# Side-chain changes in a minibinder against ribonuclease VapC

The starting design was a 94-residue minibinder modelled with its third and fourth helices against a largely helical surface of ribonuclease VapC from Chloroflexales.

Target sequence: MRIYLDTCTLHRPLDDRTQLRIALEADAVLTLLTLCAQGTLTLVVSAVNAFETARNPRPQRALFVQAIMARAAEYIPLTDEIEARAQELERAGVKAIDALHWATAEAAGVDRFCTCDDRFYRKMKAVPGVTLKAVTPLELIQEVVPC

Starting design: QIFFSKFNVKIRAELTKVVKEILEDFFDPDELKSLSPEQLKQLIIFMILLVEDFIDDDDDDDDDDDDNITVPQIYEILKKNIPIIRLFFLLLKQ

Modelled complex:
Amino acid sequence: MRIYLDTCTLHRPLDDRTQLRIALEADAVLTLLTLCAQGTLTLVVSAVNAFETARNPRPQRALFVQAIMARAAEYIPLTDEIEARAQELERAGVKAIDALHWATAEAAGVDRFCTCDDRFYRKMKAVPGVTLKAVTPLELIQEVVPC
Amino acid sequence: QIFFSKFNVKIRAELTKVVKEILEDFFDPDELKSLSPEQLKQLIIFMILLVEDFIDDDDDDDDDDDDNITVPQIYEILKKNIPIIRLFFLLLKQ
Repeated sequence: MRIYLDTCTLHRPLDDRTQLRIALEADAVLTLLTLCAQGTLTLVVSAVNAFETARNPRPQRALFVQAIMARAAEYIPLTDEIEARAQELERAGVKAIDALHWATAEAAGVDRFCTCDDRFYRKMKAVPGVTLKAVTPLELIQEVVPC
Repeated sequence: QIFFSKFNVKIRAELTKVVKEILEDFFDPDELKSLSPEQLKQLIIFMILLVEDFIDDDDDDDDDDDDNITVPQIYEILKKNIPIIRLFFLLLKQ
């Protein structure tokens, strides 16, 4: 299974865990990333992840995501086709950065797009004709960890 | 060097000591030897950055004593983050 995580989801394990939902999502992402490092899942990362990480003001988050990207199985560069597809999604009301993430994951042909962003998740569930599956970290853990 | 702007001299010495204690307490010596000196440096830097991030976010100084983070508090911060530290170790090793 090939998976794509947007950048905020990649560093979820480092987020403030005061809220129970965030704590559960952080543990789910930590487990998913461990499965990727062990070769059980295939992590696909991108130039969009790299762009955001290079601009992250928190050095521990930047260092963490950089280590993830250095070990990821696939790296997707930004192409003209991805930019054109992202512009279509922007015209449909998707935020520019989210549209780039989605268009990149589509172009890579990943099995699941994993995001902890509820608004983005709901928006992509509502777009007709979309074949790529949006999942939360908790939903994805239930798919890949039996029981 | 670059990570000590938020700590006094006493805390900097104690932070390095606590990082080494955590590595000794939670990692097999053979595991740690599998890292190159540069990889071990990256691991130590990551652990220091985790402590600095906690101090920045959790600075609630209603009381005088809250301004002085203690060695046990540093140890607990690192201990709570052992799963993250172990993932980072795994990413470095491979």

On binder helix 3, F46, L49 and L50 together covered target P59, Q60, L63 and F64, while D53 formed a salt bridge with target R58 and a hydrogen bond to target Q60. On helix 4, I84, L87, F88, L90 and L91 lay along a mostly nonpolar patch running from target P13 and L14, past L30 and F64, to A37 and R71.

All structures and binding outcomes described here were computed, not measured. Each mutant was made from, and compared with, the working design, meaning the best design up to that point.

## I84H + L90M

With I84H + L90M, the modelled interface deteriorated sharply. Binder I84 had rested against target P13, L14, L30 and F64, and binder L90 against target A37. The mutant could not be placed reliably, so its contacts were unknown. A polar histidine ring may fit poorly among those nonpolar residues, but the methionine could also have been responsible.

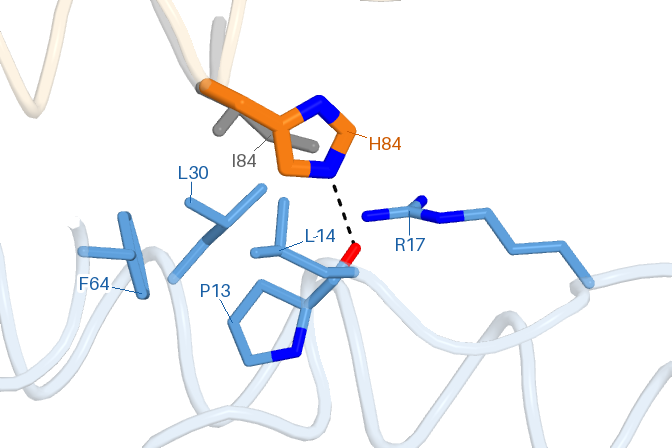
I84H, with the old side chain in gray, the new one in orange, and target P13, L14, R17, L30 and F64 in blue. Only one of the repeated predictions is pictured each time, with dashes for its possible hydrogen bonds; some don't hold up in repeat predictions, and the text doesn't count them.

## Q42L + I45E

The predicted effect of Q42L + I45E was positive, and this mutant became the working design. Both helix 3 positions only grazed target L63, before and after. Elsewhere, binder L87 gained contact with target T34. These small differences did not clearly explain the gain or show which change produced it.

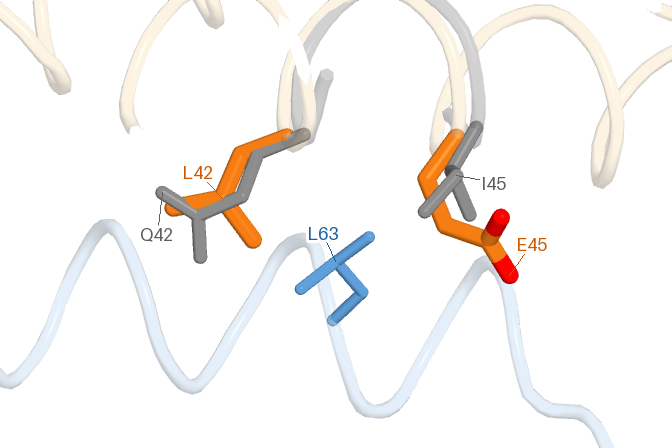
I45E and Q42L beside target L63.

## D28S + K41E + Q94N

D28S + K41E + Q94N had an essentially neutral predicted effect and was not kept. Binder positions 28, in a loop, and 41, in helix 3, made no lasting target contact in either form. At the binder's C terminus, N94 settled against target R71, which glutamine had only brushed, without evident benefit.

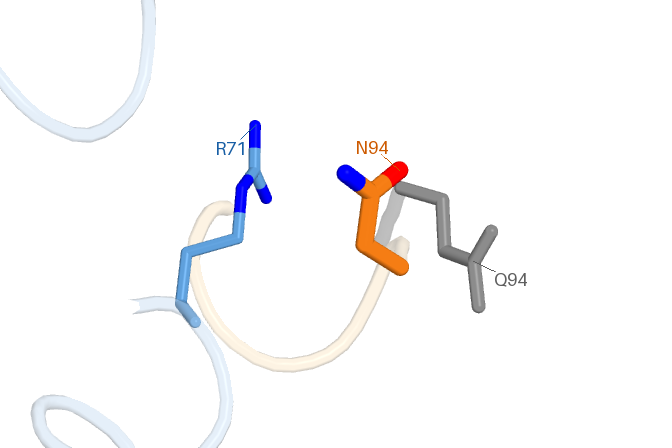
Q94N beside target R71.

## F54Y + I84T

The modelled interface was about as good with F54Y + I84T, and the working design stood. Binder position 54 did not engage the target. Threonine at 84 retained target L14 and F64 but lost P13 and L30, while binder F3 gained contact with target P59. Threonine is branched like isoleucine, which may let it fill part of the same space.

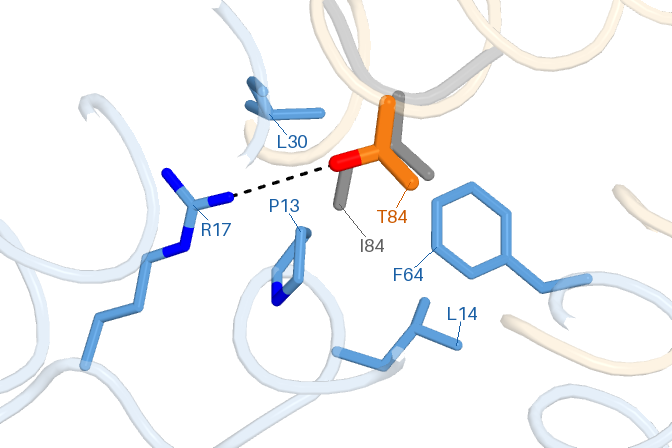
I84T among target P13, L14, R17, L30 and F64.

## F46Y + I84V + L90M

F46Y + I84V + L90M had a strongly negative predicted effect. Binder Y46 formed a hydrogen bond to the backbone of target Q60 but lost target F64. Valine at 84 no longer reached target L30, and methionine at 90 met target T34 in place of A37 and a backbone hydrogen bond to R71. Binder L87 and F88 also lost target T34 and F64, respectively. Poorer burial of target F64 was a plausible cause, although L90M had now appeared in two large losses.

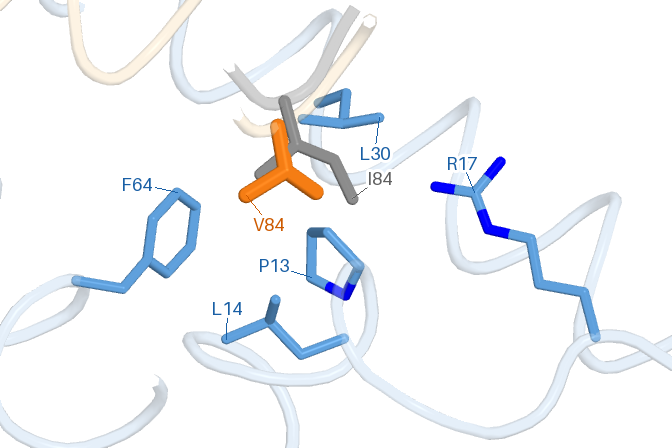
I84V with target P13, L14, R17, L30 and F64.

## F46N + D53Q + L87K

The modelled interface deteriorated severely under F46N + D53Q + L87K, and no dependable pose emerged. The changes removed the aromatic ring lying on target Q60, L63 and F64, neutralized the partner of target R58, and put a charge where leucine had met target L30, L33, T34 and F64. Any of these could have been costly.

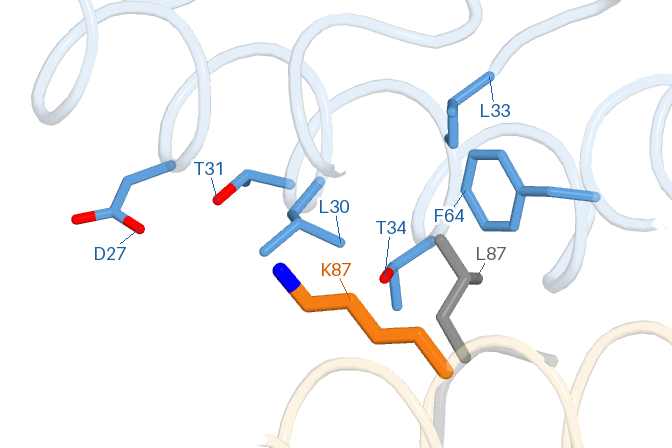
L87K, with the mutant laid onto the earlier design's pose, near target D27, L30, T31, L33, T34 and F64.

## F46L + L87F + L91W

For F46L + L87F + L91W, the predicted effect was negligible, and none was retained. The smaller binder L46 held only target L63. Phenylalanine at 87 added target I68, and tryptophan at 91 reached target C36, A37 and L43 while hydrogen bonding to the backbones of target A67 and I68. Several neighbouring contacts shifted as well. Gains on helix 4 may have offset losses at position 46.

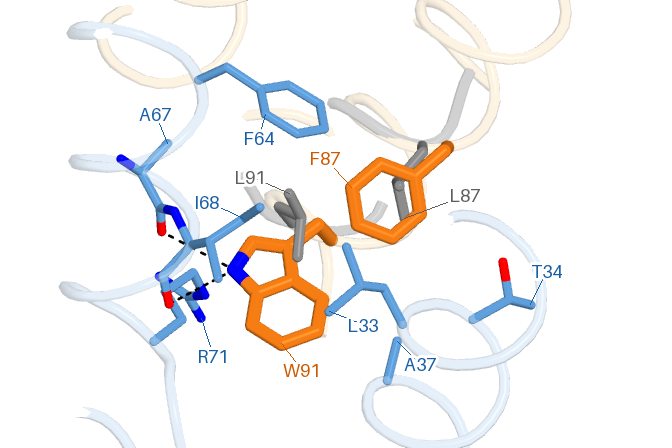
L91W and L87F against target L33, T34, A37, F64, A67, I68 and R71.

## E24K + T70S + L87V

E24K + T70S + L87V improved the modelled interface, and all three changes entered the working design. Binder V87 kept target L30, L33 and F64 and gave up T34. Positions 24, in helix 1, and 70, in a binder loop, had no stable target contacts. A compact nonpolar side chain apparently sufficed at 87, but the other changes may have contributed indirectly.

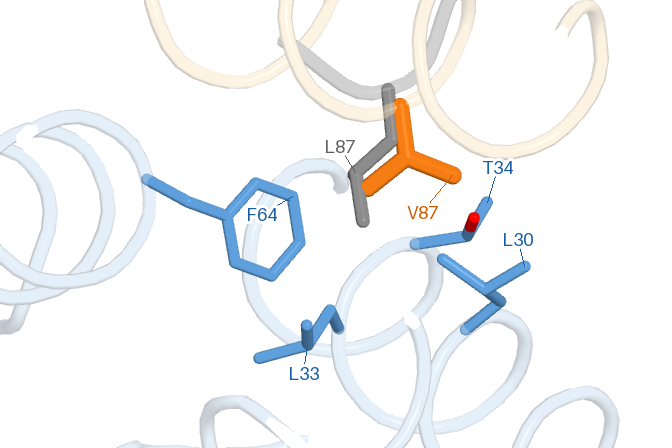
L87V facing target L30, L33, T34 and F64.

## F54Y + N81E + Q94N

F54Y + N81E + Q94N made little predicted difference and was set aside. Binder E81, on helix 4, gained a salt bridge with target R17, and binder N94 lay against target R71, while position 54 remained uninvolved. Binder K93 lost its backbone hydrogen bond to target R71. A peripheral salt bridge may add little because water competes for both charges.

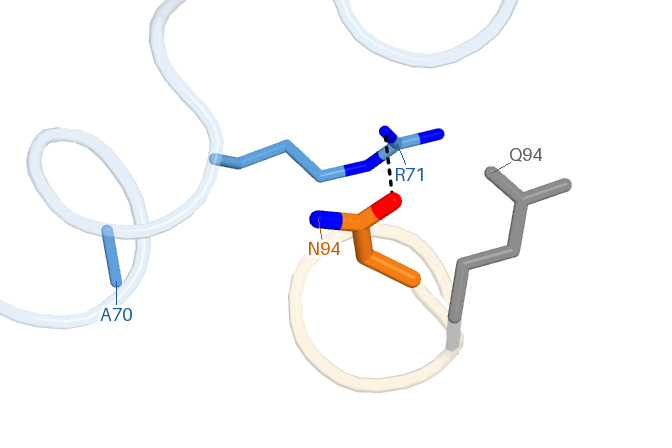
Q94N near target A70 and R71.

## F3H + L42M + L91E

The predicted effect of F3H + L42M + L91E was negative. Binder E91 still touched target A67 and I68, but lost target R71 instead of pairing with its charge. Histidine at 3 gave up a faint contact with target P59, and position 42 stayed marginal. A carboxylate against nonpolar residues seemed the likeliest cost, though it was not tested alone.

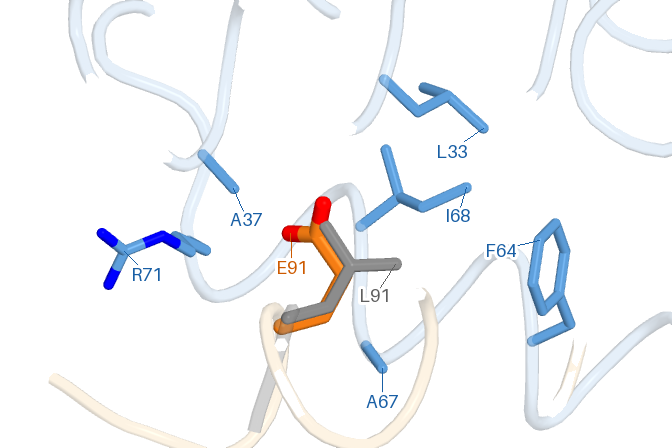
L91E among target L33, A37, F64, A67, I68 and R71.

## D28S + K80S

With D28S + K80S, the modelled interface neither improved nor deteriorated appreciably, and the working design was retained. Neither the loop aspartate nor the helix 4 lysine had a persistent target partner, nor did the serines, suggesting that these binder charges mattered little.

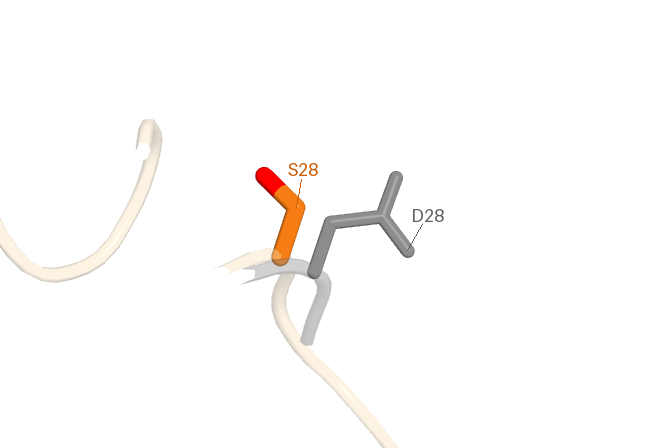
D28S, with no target residue close enough to be drawn.

## I11E + I84T

I11E + I84T was roughly neutral in predicted effect and was not adopted. Binder position 11, in helix 1, stayed out of the interface. Threonine at 84 lost target P13, kept L14, L30 and F64, and hydrogen bonded to target R17. Binder F46 also reached target L14, and binder D57 formed a salt bridge with target R58. These additions may have compensated for the smaller nonpolar surface.

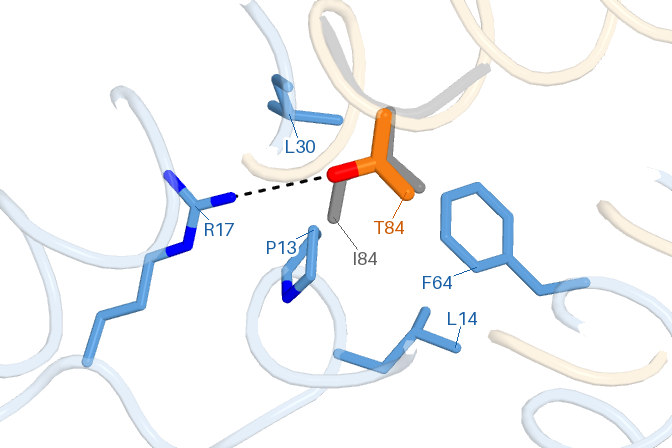
I84T beside target P13, L14, R17, L30 and F64.

## F4W + V87S + Q94L

F4W + V87S + Q94L caused the modelled interface to deteriorate greatly. Binder S87 hydrogen bonded to target R17 and kept L30, but lost L33 and F64, and nearby binder I84 lost target P13 and L30. Leucine at 94 gained target L33, T34 and A37 and a backbone hydrogen bond to R71, while position 4 still only skimmed target P59. The new contacts apparently could not replace nonpolar packing at the centre.

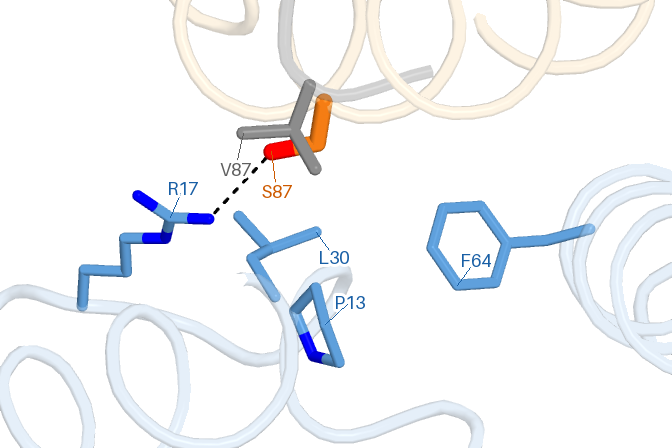
V87S, with the old binder laid onto the new pose, near target P13, R17, L30 and F64.

## F46Y + F88Y

F46Y + F88Y had a negative predicted effect. Binder Y46 kept its partners and added a hydrogen bond to the backbone of target Q60. However, binder Y88 lost target L63, and binder L49 lost target Q60 and L63. The added hydroxyls may have disturbed close packing here, although their separate effects were unresolved.

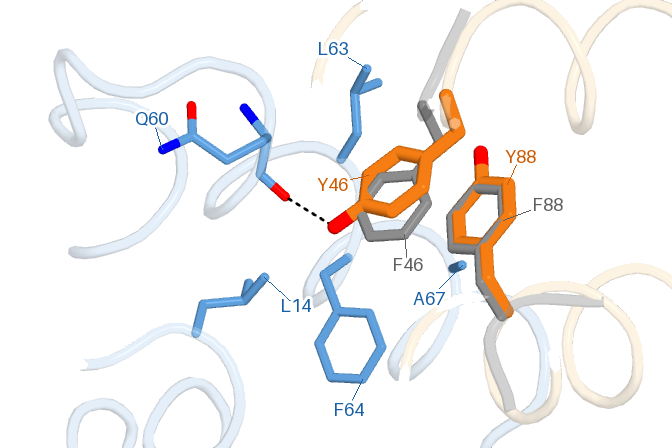
F46Y and F88Y with target L14, Q60, L63, F64 and A67.

## F3Y + Q94N

The modelled interface held level with F3Y + Q94N, which was not carried forward. Glancing contacts became fuller ones, between binder Y3 and target P59 and between binder N94 and target R71. Both positions lay in terminal loops, where mobility may limit the value of extra packing.

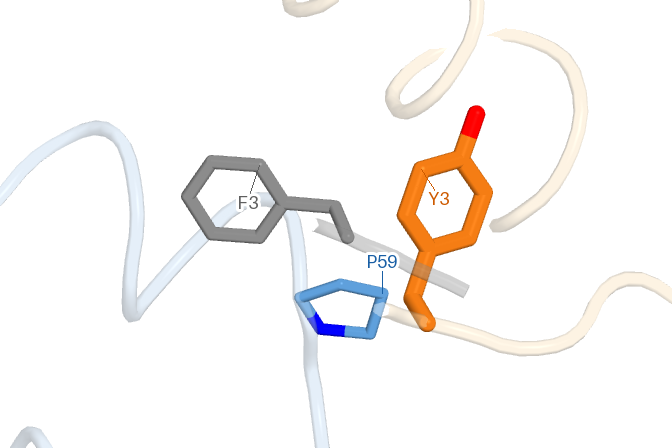
F3Y, with the old binder laid onto the new pose, beside target P59.

## I84T + Q94N

I84T + Q94N had no appreciable predicted effect, leaving the working design in place. Binder T84 again traded target P13 for a hydrogen bond to target R17, while binder N94, like the glutamine before it, scarcely met target R71. Binder F46 gained target L14, and binder L49 lost target L63. Threonine at 84 thus appeared tolerated in all three combinations tried.

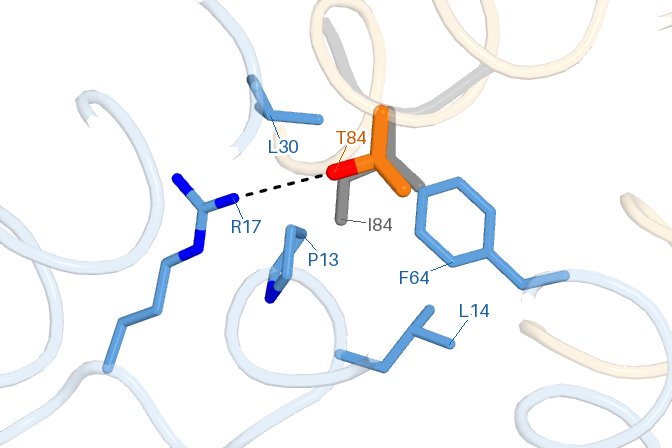
I84T surrounded by target P13, L14, R17, L30 and F64.

## The final design and what the target favored

The best design carried E24K + Q42L + I45E + T70S + L87V. Its interface was modelled with confidence and was greatly improved over the start.

Final design: QIFFSKFNVKIRAELTKVVKEILKDFFDPDELKSLSPEQLKLLIEFMILLVEDFIDDDDDDDDDDDDNISVPQIYEILKKNIPIIRVFFLLLKQ

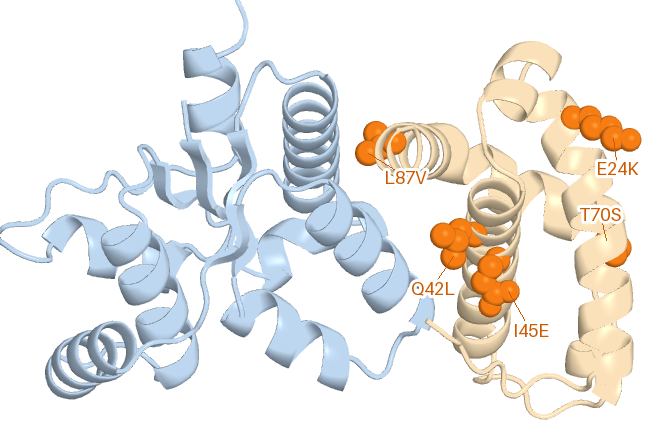
The whole final complex, with the target in pale blue, the binder in pale orange, and side chains that differ from the start as orange spheres.

The predictions favored a nonpolar binder face around target L30, L63 and F64, built from F46 and L49 on helix 3 and I84, V87, F88 and L91 on helix 4. Beside it, binder E45 lay on target L63, binder L50 on target Q60, and binder D53 paired with target R58 and Q60. Binder L90 and K93 made backbone hydrogen bonds to target R71.

Because changes always came in groups, the preferences at each binder position remained inferences. The predictions favored phenylalanine at 46 and 88, aspartate at 53, isoleucine or threonine at 84, leucine at 90, and hydrophobic side chains at 87 and 91, where extra bulk brought no net gain alongside F46L. They disfavored mutants with tyrosine at 46 or 88, histidine at 84, methionine at 90, or polar or charged residues at 46, 87 or 91. Overall, they favored preserving the nonpolar centre over adding hydrogen bonds, salt bridges or packing at its rim.